Scientist: The site on this alphaproteobacterial glutaredoxin mixes a loop tryptophan with acidic and basic side chains. How does a binder cover a greasy ring while accommodating the charges around it? We start from a 94-residue minibinder.

The target sequence: MAKIEMYYSEWCGFCHRARALLEAKGAQWTGHDVDTVAAARQEMIGRGGGRTVPQIFVDGAPIGGCAELFALEAEGRLDAMLGLAPGDAPDDAPDGAEGSGSTDDAGGSTEDAGG

The starting binder: GVSLKDFTRRMKRKLRAAGEDKFTVYSVEKIAKKYKKINGGNPQASLEKMFKALATQAKDQPELGVQLRIMQEVLRELMKENPDFEIDMDKYLN

Co-folded model of the target and the binder:
């Protein structure tokens, strides 16, 4: 199984949506709350994933945010990316139920932290 | 005084009226609950830290602009109604 991390904010609806998809897959992941853990936001930016939440890392590599997660699901590649075996998640469940995910993750670079 | 319950109720009402989806409306309740836990139930400290977090994240994420504008509106209402409650919102917006 892959090591999954998500940087998130409770303010962000896309973070809740990404969480729901990971939960539907039965994936386990470590969350880093960027609102309440001061170092988490700087860690997210420094790891090269971008400045927006959610940011998802798999085995240390950034895979993007909510839009990218749902794009992988729509392509049928998310299970393999997460290292899910057939016994870890339903074989035929959610892949065919939805079309391409529609998200407006407008993540972009801004100034460094500080404020 | 000011309460997180009243703040949350006003926020959710205004977000729903603005047509925001349930993930966005739900976010208010979750974050209020989180900050209440962190600050021992102190509404002044909780609301100020919640606003700081939202303002910080909204700099990078345009979709949070709706929550930011609505939170400013709710905080202004609460400050008008509660003379003992004051947050310098401009401190966090620059």
């Amino acid at each position: 199984m892959a090591k999954i991390e998500m940087y998130y904010s409770e303010w962000c609806g896309f973070c809740h949506r990404a969480r729901a998809l990971l939960e539907a897959k039965g994936a386990q992941w470590t969350g880093h709350d960027v609102d309440t853990v001061a170092a988490a936001r700087q860690e997210m930016i420094g790891r090269g994933g971008g400045r927006t939440v959610p940011q998802i890392f798999v085995d240390g590599a950034p895979i993007g945010g909510c839009a990218e997660l749902f794009a992988l699901e729509a392509e049928g590649r998310l299970d393999a990316m997460l290292g899910l075996a057939p016994g870890d998640a339903p074989d035929d469940a959610p892949d065919g139920a939805e079309g391409s995910g529609s998200t407006d993750d407008a993540g972009g670079s801004t100034e460094d932290a500080g404020g | 005084g000011v309460s997180l319950k009243d703040f949350t109720r006003r926020m959710k009402r205004k977000l729903r009226a603005a047509g925001e989806d349930k993930f966005t409306v739900y976010s208010v309740e979750k974050i209020a609950k989180k900050y209440k836990k962190i600050n021992g139930g102190n509404p002044q400290a909780s609301l100020e830290k919640m606003f700081k977090a939202l303002a910080t994240q909204a700099k990078d994420q345009p979709e949070l602009g709706v929550q930011l504008r609505i939170m400013q509106e709710v905080l202004r209402e609460l400050m008008k109604e509660n003379p003992d409650f004051e947050i310098d919102m401009d401190k966090y917006l620059n």

Colleague: Its helices surround the target's W11, with further contacts near target H16, D35 and R41. Every structure and binding outcome here is computed, not measured.

Scientist: The first candidate has S to A at position 27 and Y to E at position 35, in helix 2. With only those differences, would binding stay the same?

Colleague: No, it is predicted to increase. A27 lies against target W11 as the serine does, while E35 gives up the tyrosine's contacts with target D35 and T36. Alanine may suit both the helix and the ring, but neither replacement is tested alone. Both enter the baseline, the design we build on.

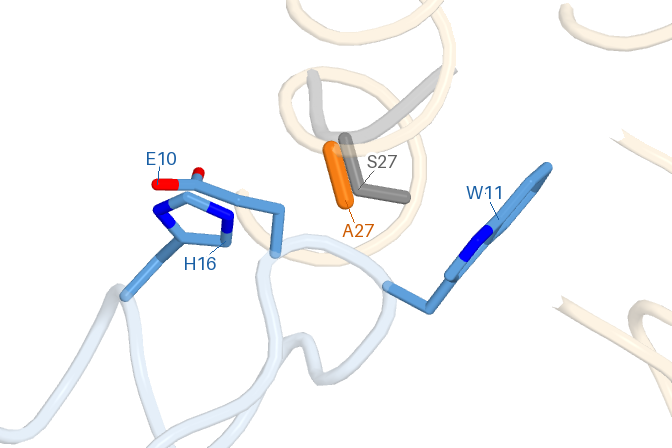
S to A at position 27 near target E10, W11 and H16, with the old side chain gray, the new orange and target residues blue. Only one of the repeated predictions is pictured each time, with dashes for its possible hydrogen bonds; only those that persist from model to model count as bonds in the text.

Scientist: Does binding survive I to R at position 31 with Q to I at loop position 61?

Colleague: No, it is predicted to weaken greatly, with no reliable pose. In the baseline, I31 touches target E10 and W11, and Q61 hydrogen-bonds to target R41 and the V53 backbone. Isoleucine cannot make those bonds, and arginine brings charge beside the ring; either could be responsible.

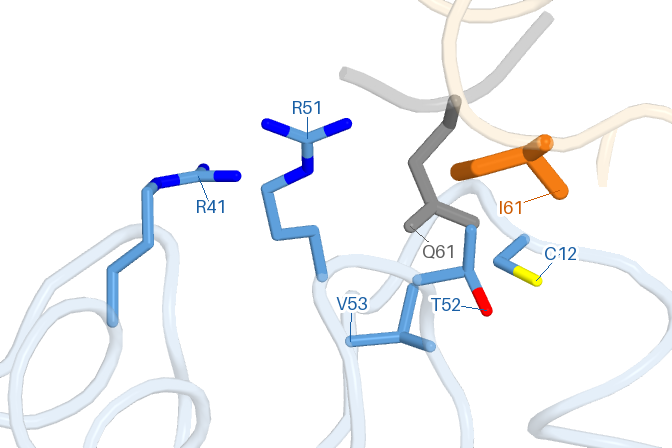
Q to I at position 61 near target R41, T52 and V53.

Scientist: Is a candidate with I to V at position 31, D to Y at position 60 and L to Q at position 64 predicted to bind more strongly?

Colleague: Yes, it appears to, in a shifted pose. V31 keeps the contacts with target E10 and W11. Y60, in helix 3, trades salt bridges for packing against target R41 and R51. Q64, in helix 4, only grazes W11, where leucine rests against it. The credit cannot be divided here, and all three join the baseline.

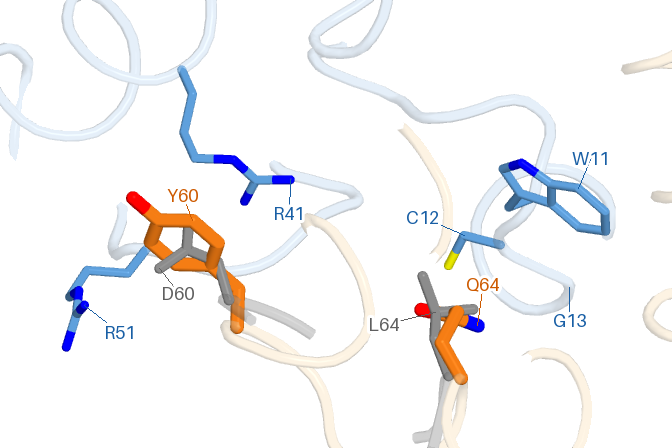
D to Y at position 60 and L to Q at position 64 near target W11, R41 and R51.

Scientist: How would you classify binding after F to N at position 23, in helix 2?

Colleague: Decreased, in the prediction. Phenylalanine covers target G13, H16 and R17, whereas asparagine just brushes G13 and R17. That helical surface probably wants a broad nonpolar partner.

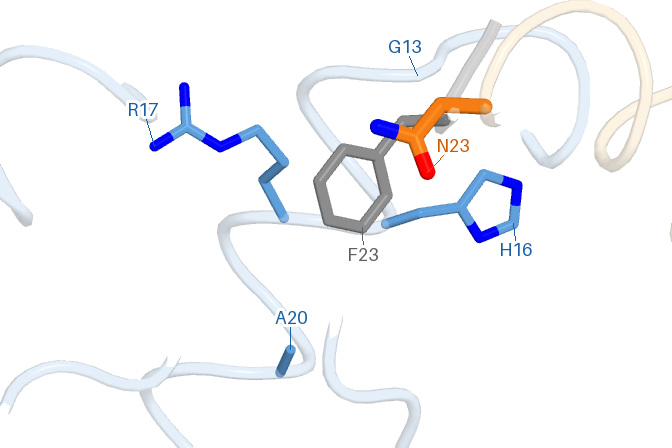
F to N at position 23 near target G13, H16 and R17.

Scientist: Is the interaction likely to be reinforced by Y to W at position 60 with Q to D at position 64?

Colleague: No, it is predicted to be badly undermined. W60 keeps both target arginines and reaches I45 too, while D64 only skims W11. The contacts explain little, though a charge beside that ring may be costly.

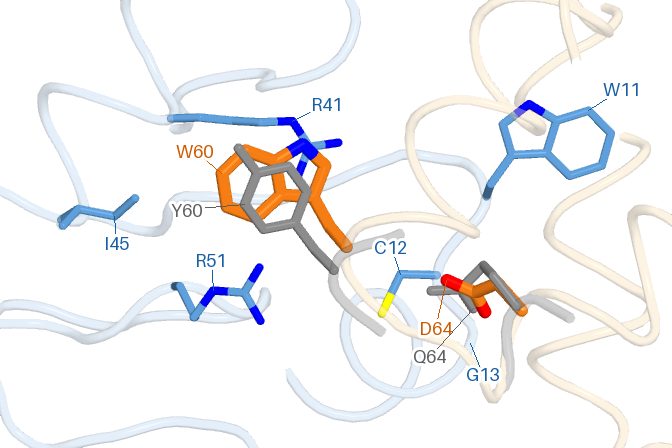
Y to W at position 60 and Q to D at position 64 near target W11, R41, I45 and R51.

Scientist: Would binding stay the same with F to S at position 23, V to I at position 31 and Y to R at position 60?

Colleague: No, predicted binding falls sharply, and the pose is uncertain. Serine removes the ring covering target G13, H16 and R17, and R60 may repel the target's arginines. I31 is a milder suspect, since the starting binder has it.

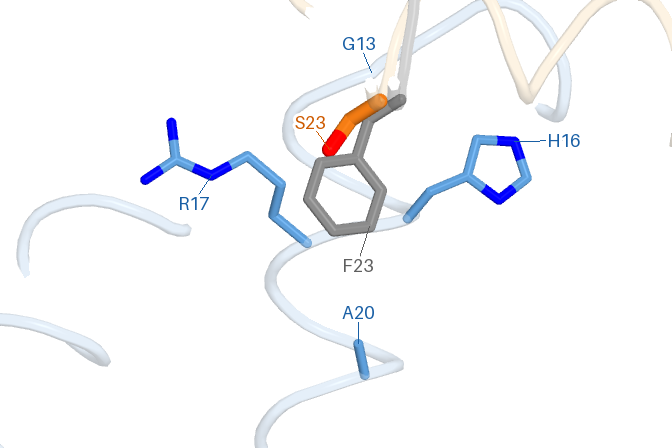
F to S at position 23 near target G13, H16 and R17.

Scientist: Does binding survive L to F at position 54, in helix 3?

Colleague: No, it weakens drastically in the prediction, which finds no convincing placement. L54 sits against target W11, and a larger, rigid ring probably crowds that space.

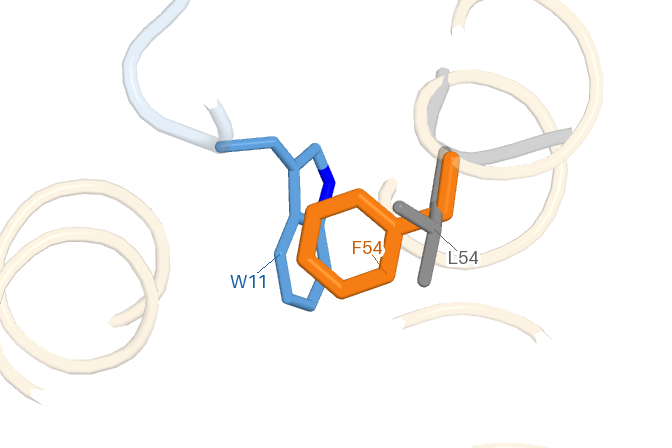
L to F at position 54 beside target W11, with the candidate overlaid on the baseline pose.

Scientist: Is binding predicted to strengthen with A to S at position 27, V to Q at position 28 and M to Q at position 50?

Colleague: No, it appears far weaker. S27 adds hydrogen bonds to target H16 and the E10 backbone, and both glutamines contact W11. But the pose moves, and binder M11 and M71 leave that ring. A more polar lining seems to suit tryptophan poorly.

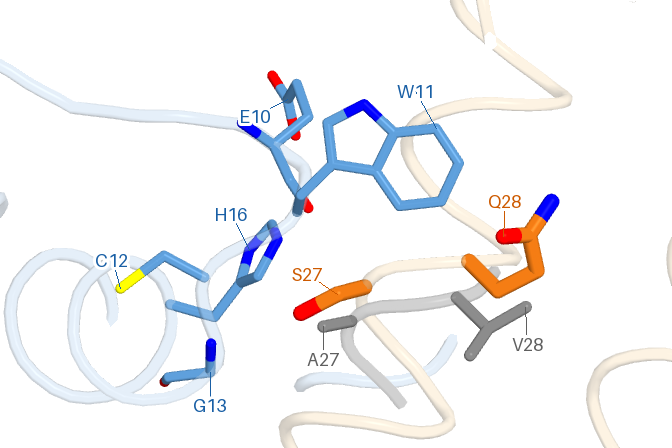
A to S at position 27 and V to Q at position 28 near target E10, W11 and H16.

Scientist: Classify Y to L at position 26 with E to V at position 29, both in helix 2.

Colleague: Predicted binding is greatly decreased. Neither original residue holds a steady target contact, and L26 gains one with H16. Yet the pose shifts, and binder M50 loses its backbone hydrogen bond to target W11. The local contacts don't say why.

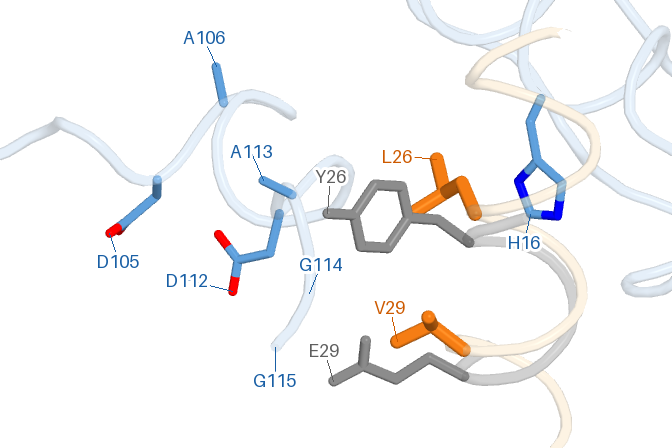
Y to L at position 26 and E to V at position 29 near target H16, D105 and A106.

Scientist: Is Y to Q at position 60 likely to reinforce the interaction?

Colleague: No, it likely undermines it severely. Glutamine touches target R41 and hydrogen-bonds to R51, but the binder moves and its M11 and M50 lose interactions with W11. Tyrosine's flat face against the arginines may steady the whole arrangement.

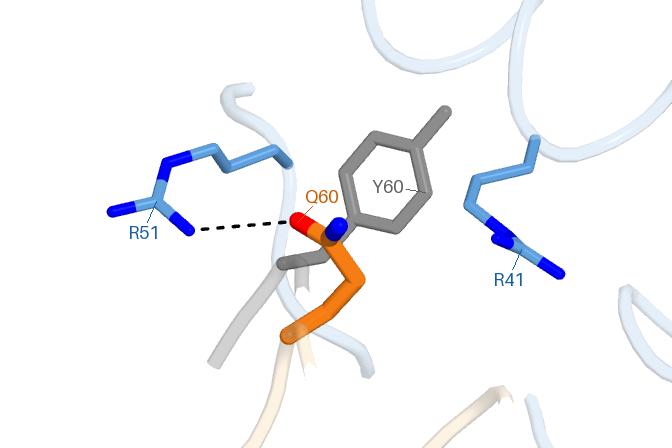
Y to Q at position 60 near target R41 and R51.

Scientist: If K to I at position 30, in helix 2, were the only difference, would binding stay the same?

Colleague: No, it is expected to decrease. Both side chains touch target E10 and H16, though binder M11 now leaves W11. Lysine's positive charge may be useful near E10.

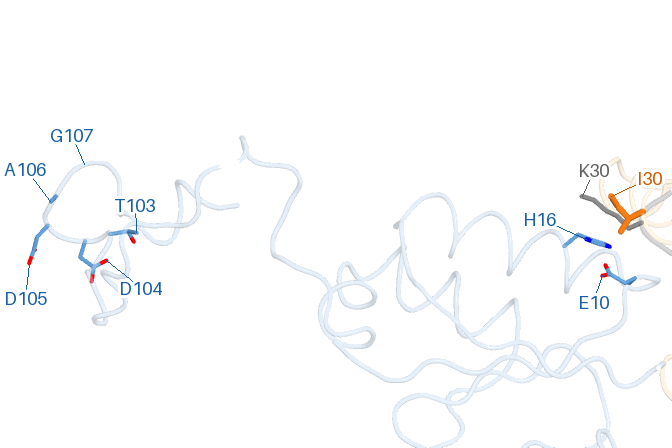
K to I at position 30 near target E10, H16 and D104.

Scientist: Does binding survive Y to D at position 60?

Colleague: No, the prediction is much weaker. Aspartate restores salt bridges to target R41 and R51, but binder M11 and M50 lose interactions with W11, and A53 leaves target D35. In this baseline, tyrosine's packing appears worth more than matching the charges.

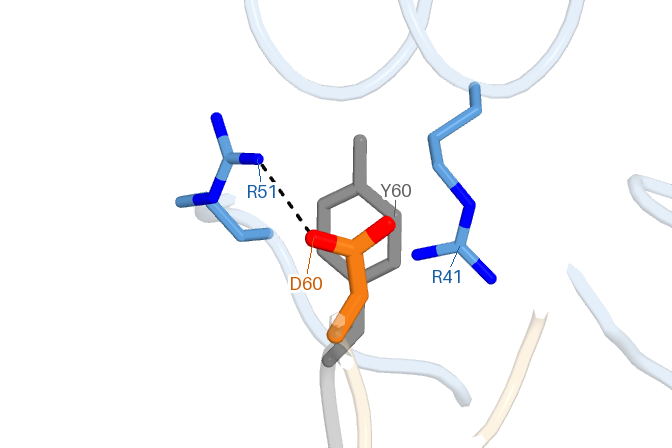
Y to D at position 60 near target R41 and R51.

Scientist: Is stronger binding predicted for K to A at position 22, V to I at position 31 and Q to M at position 57?

Colleague: No, it appears far weaker, without a trustworthy pose. In the baseline, K22 has no steady target contact, V31 meets W11, and Q57, in helix 3, touches target S9 and hydrogen-bonds to R41. Methionine would forfeit that bond, but the cause isn't isolated.

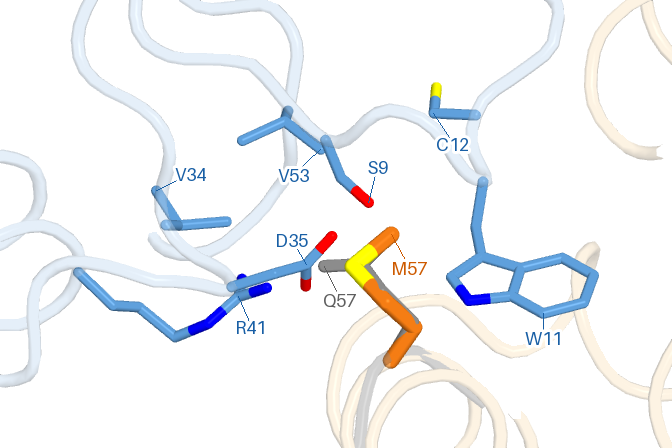
Q to M at position 57 near target S9, D35 and R41.

Scientist: How do you classify K to E at position 30 with L to V at position 54?

Colleague: As a large predicted decrease. E30 keeps target H16 but loses E10, perhaps through repulsion. The shorter V54 still touches W11, but may fill the space less well, and binder M11 loses that ring.

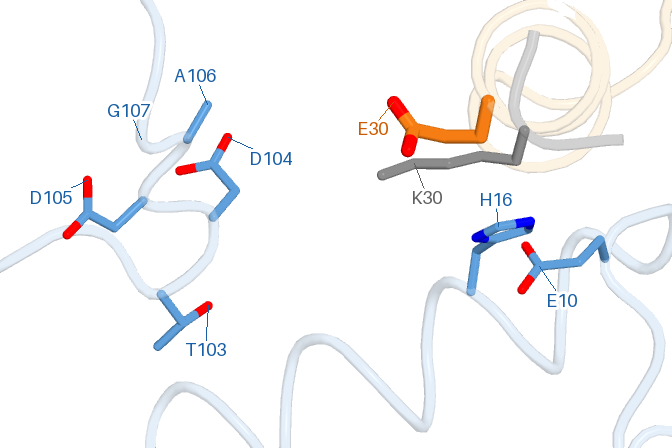
K to E at position 30 near target E10, H16 and D104.

Scientist: Are E to V at position 29 and L to M at position 54 likely to reinforce the interaction?

Colleague: No, they likely weaken it greatly. Position 29 stays without a steady contact, and M54 still meets target W11. The pose shifts, giving binder Q57 and Q64 new hydrogen bonds but pulling Y60 off target R51. Both V29 candidates fare poorly, so methionine may not be the cause.

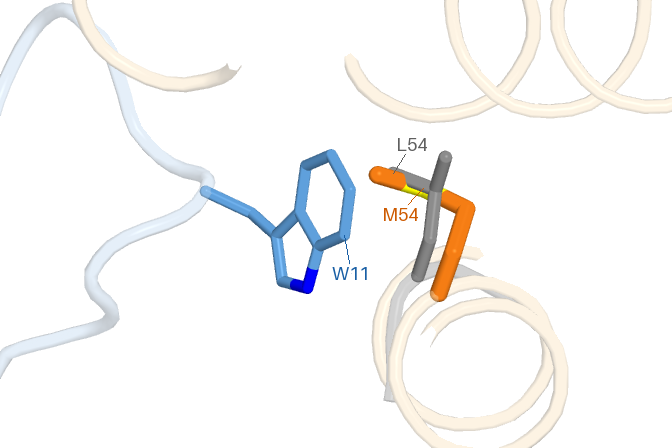
L to M at position 54 beside target W11.

Scientist: Would binding stay the same with M to Q at position 11, in helix 1, and Y to Q at position 60?

Colleague: No, it is predicted to drop steeply, with no dependable pose. Binder M11 supplies nonpolar cover for target W11, but Q60 is already costly alone, so Q11's share is unknown.

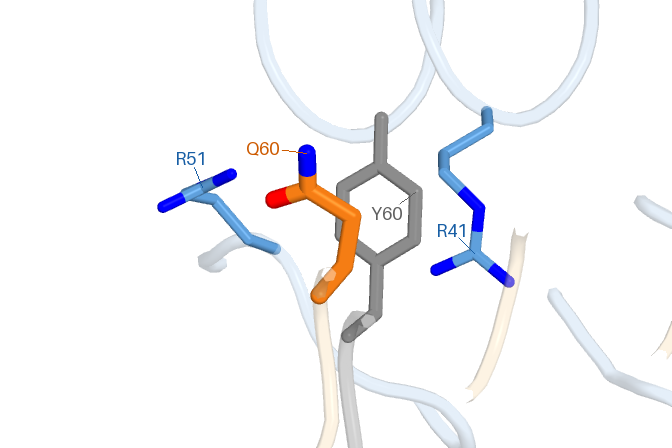
Y to Q at position 60 near target R41 and R51, with the candidate overlaid on the baseline pose.

Scientist: Does binding survive M to I at position 11, F to L at position 23 and E to Q at position 29?

Colleague: No, modelled binding weakens greatly. I11 no longer holds target W11, L23 exchanges target H16 for F14, and Q29 stays off the interface. Staying hydrophobic may not suffice when reach and shape change.

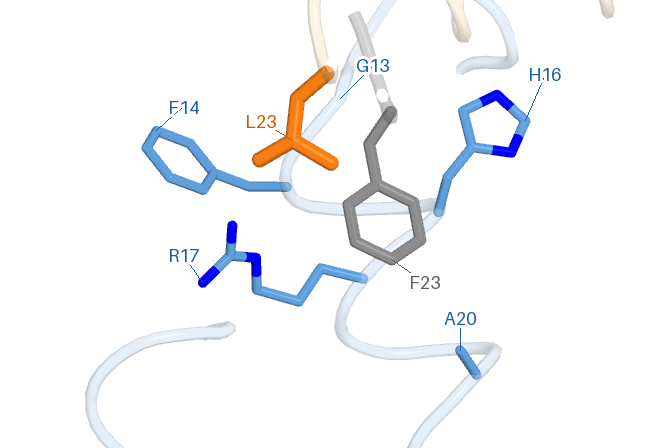
F to L at position 23 near target G13, F14, H16 and R17.

Scientist: Is M to F at position 89, in helix 5, predicted to bind more strongly?

Colleague: Yes, it appears to. Neither residue steadily touches the target, but binder Q64 gains a hydrogen bond to the target's W11 backbone. The effect is presumably indirect, perhaps through the binder's own packing. F89 joins the baseline.

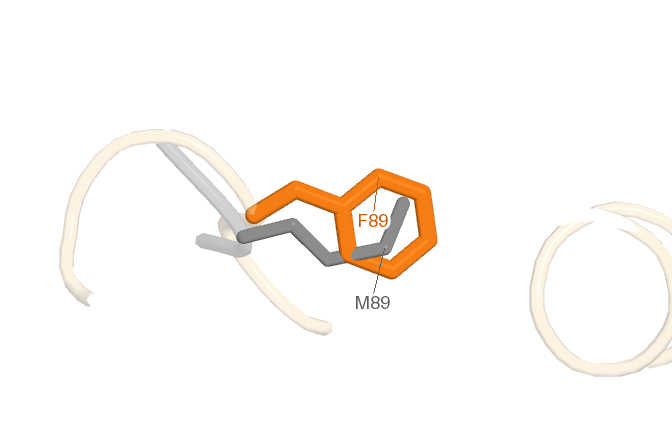
M to F at position 89, with no target residue close enough to show.

Scientist: Which design is best overall?

Colleague: That one, carrying A27, V31, E35, Y60, Q64 and F89. It has a confident pose and far better predicted binding than the start.

Its sequence: GVSLKDFTRRMKRKLRAAGEDKFTVYAVEKVAKKEKKINGGNPQASLEKMFKALATQAKYQPEQGVQLRIMQEVLRELMKENPDFEIDFDKYLN

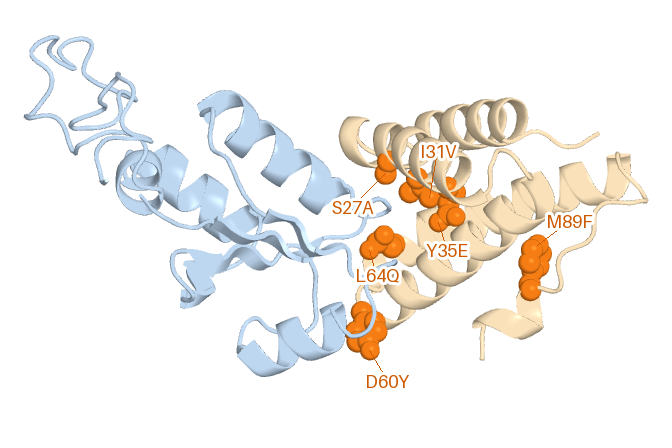
The final complex, with the target pale blue, the binder pale orange and replaced side chains as orange spheres.

Scientist: So what does this target want?

Colleague: The predictions favor a snug nonpolar pocket for target W11, built from binder M11, A27, V31, M50, L54 and M71. Binder Q61, Q64 and Q67 hydrogen-bond to the target backbone, and Q57 to R41. They also favor phenylalanine at position 23 over target G13, H16 and R17, tyrosine at position 60 against target R41 and R51, and lysine at position 30. They argue against extra bulk at position 54, small polar residues at positions 23 and 60 and, less certainly, a more polar tryptophan pocket. Here, added hydrogen bonds or salt bridges do not appear to repay lost packing.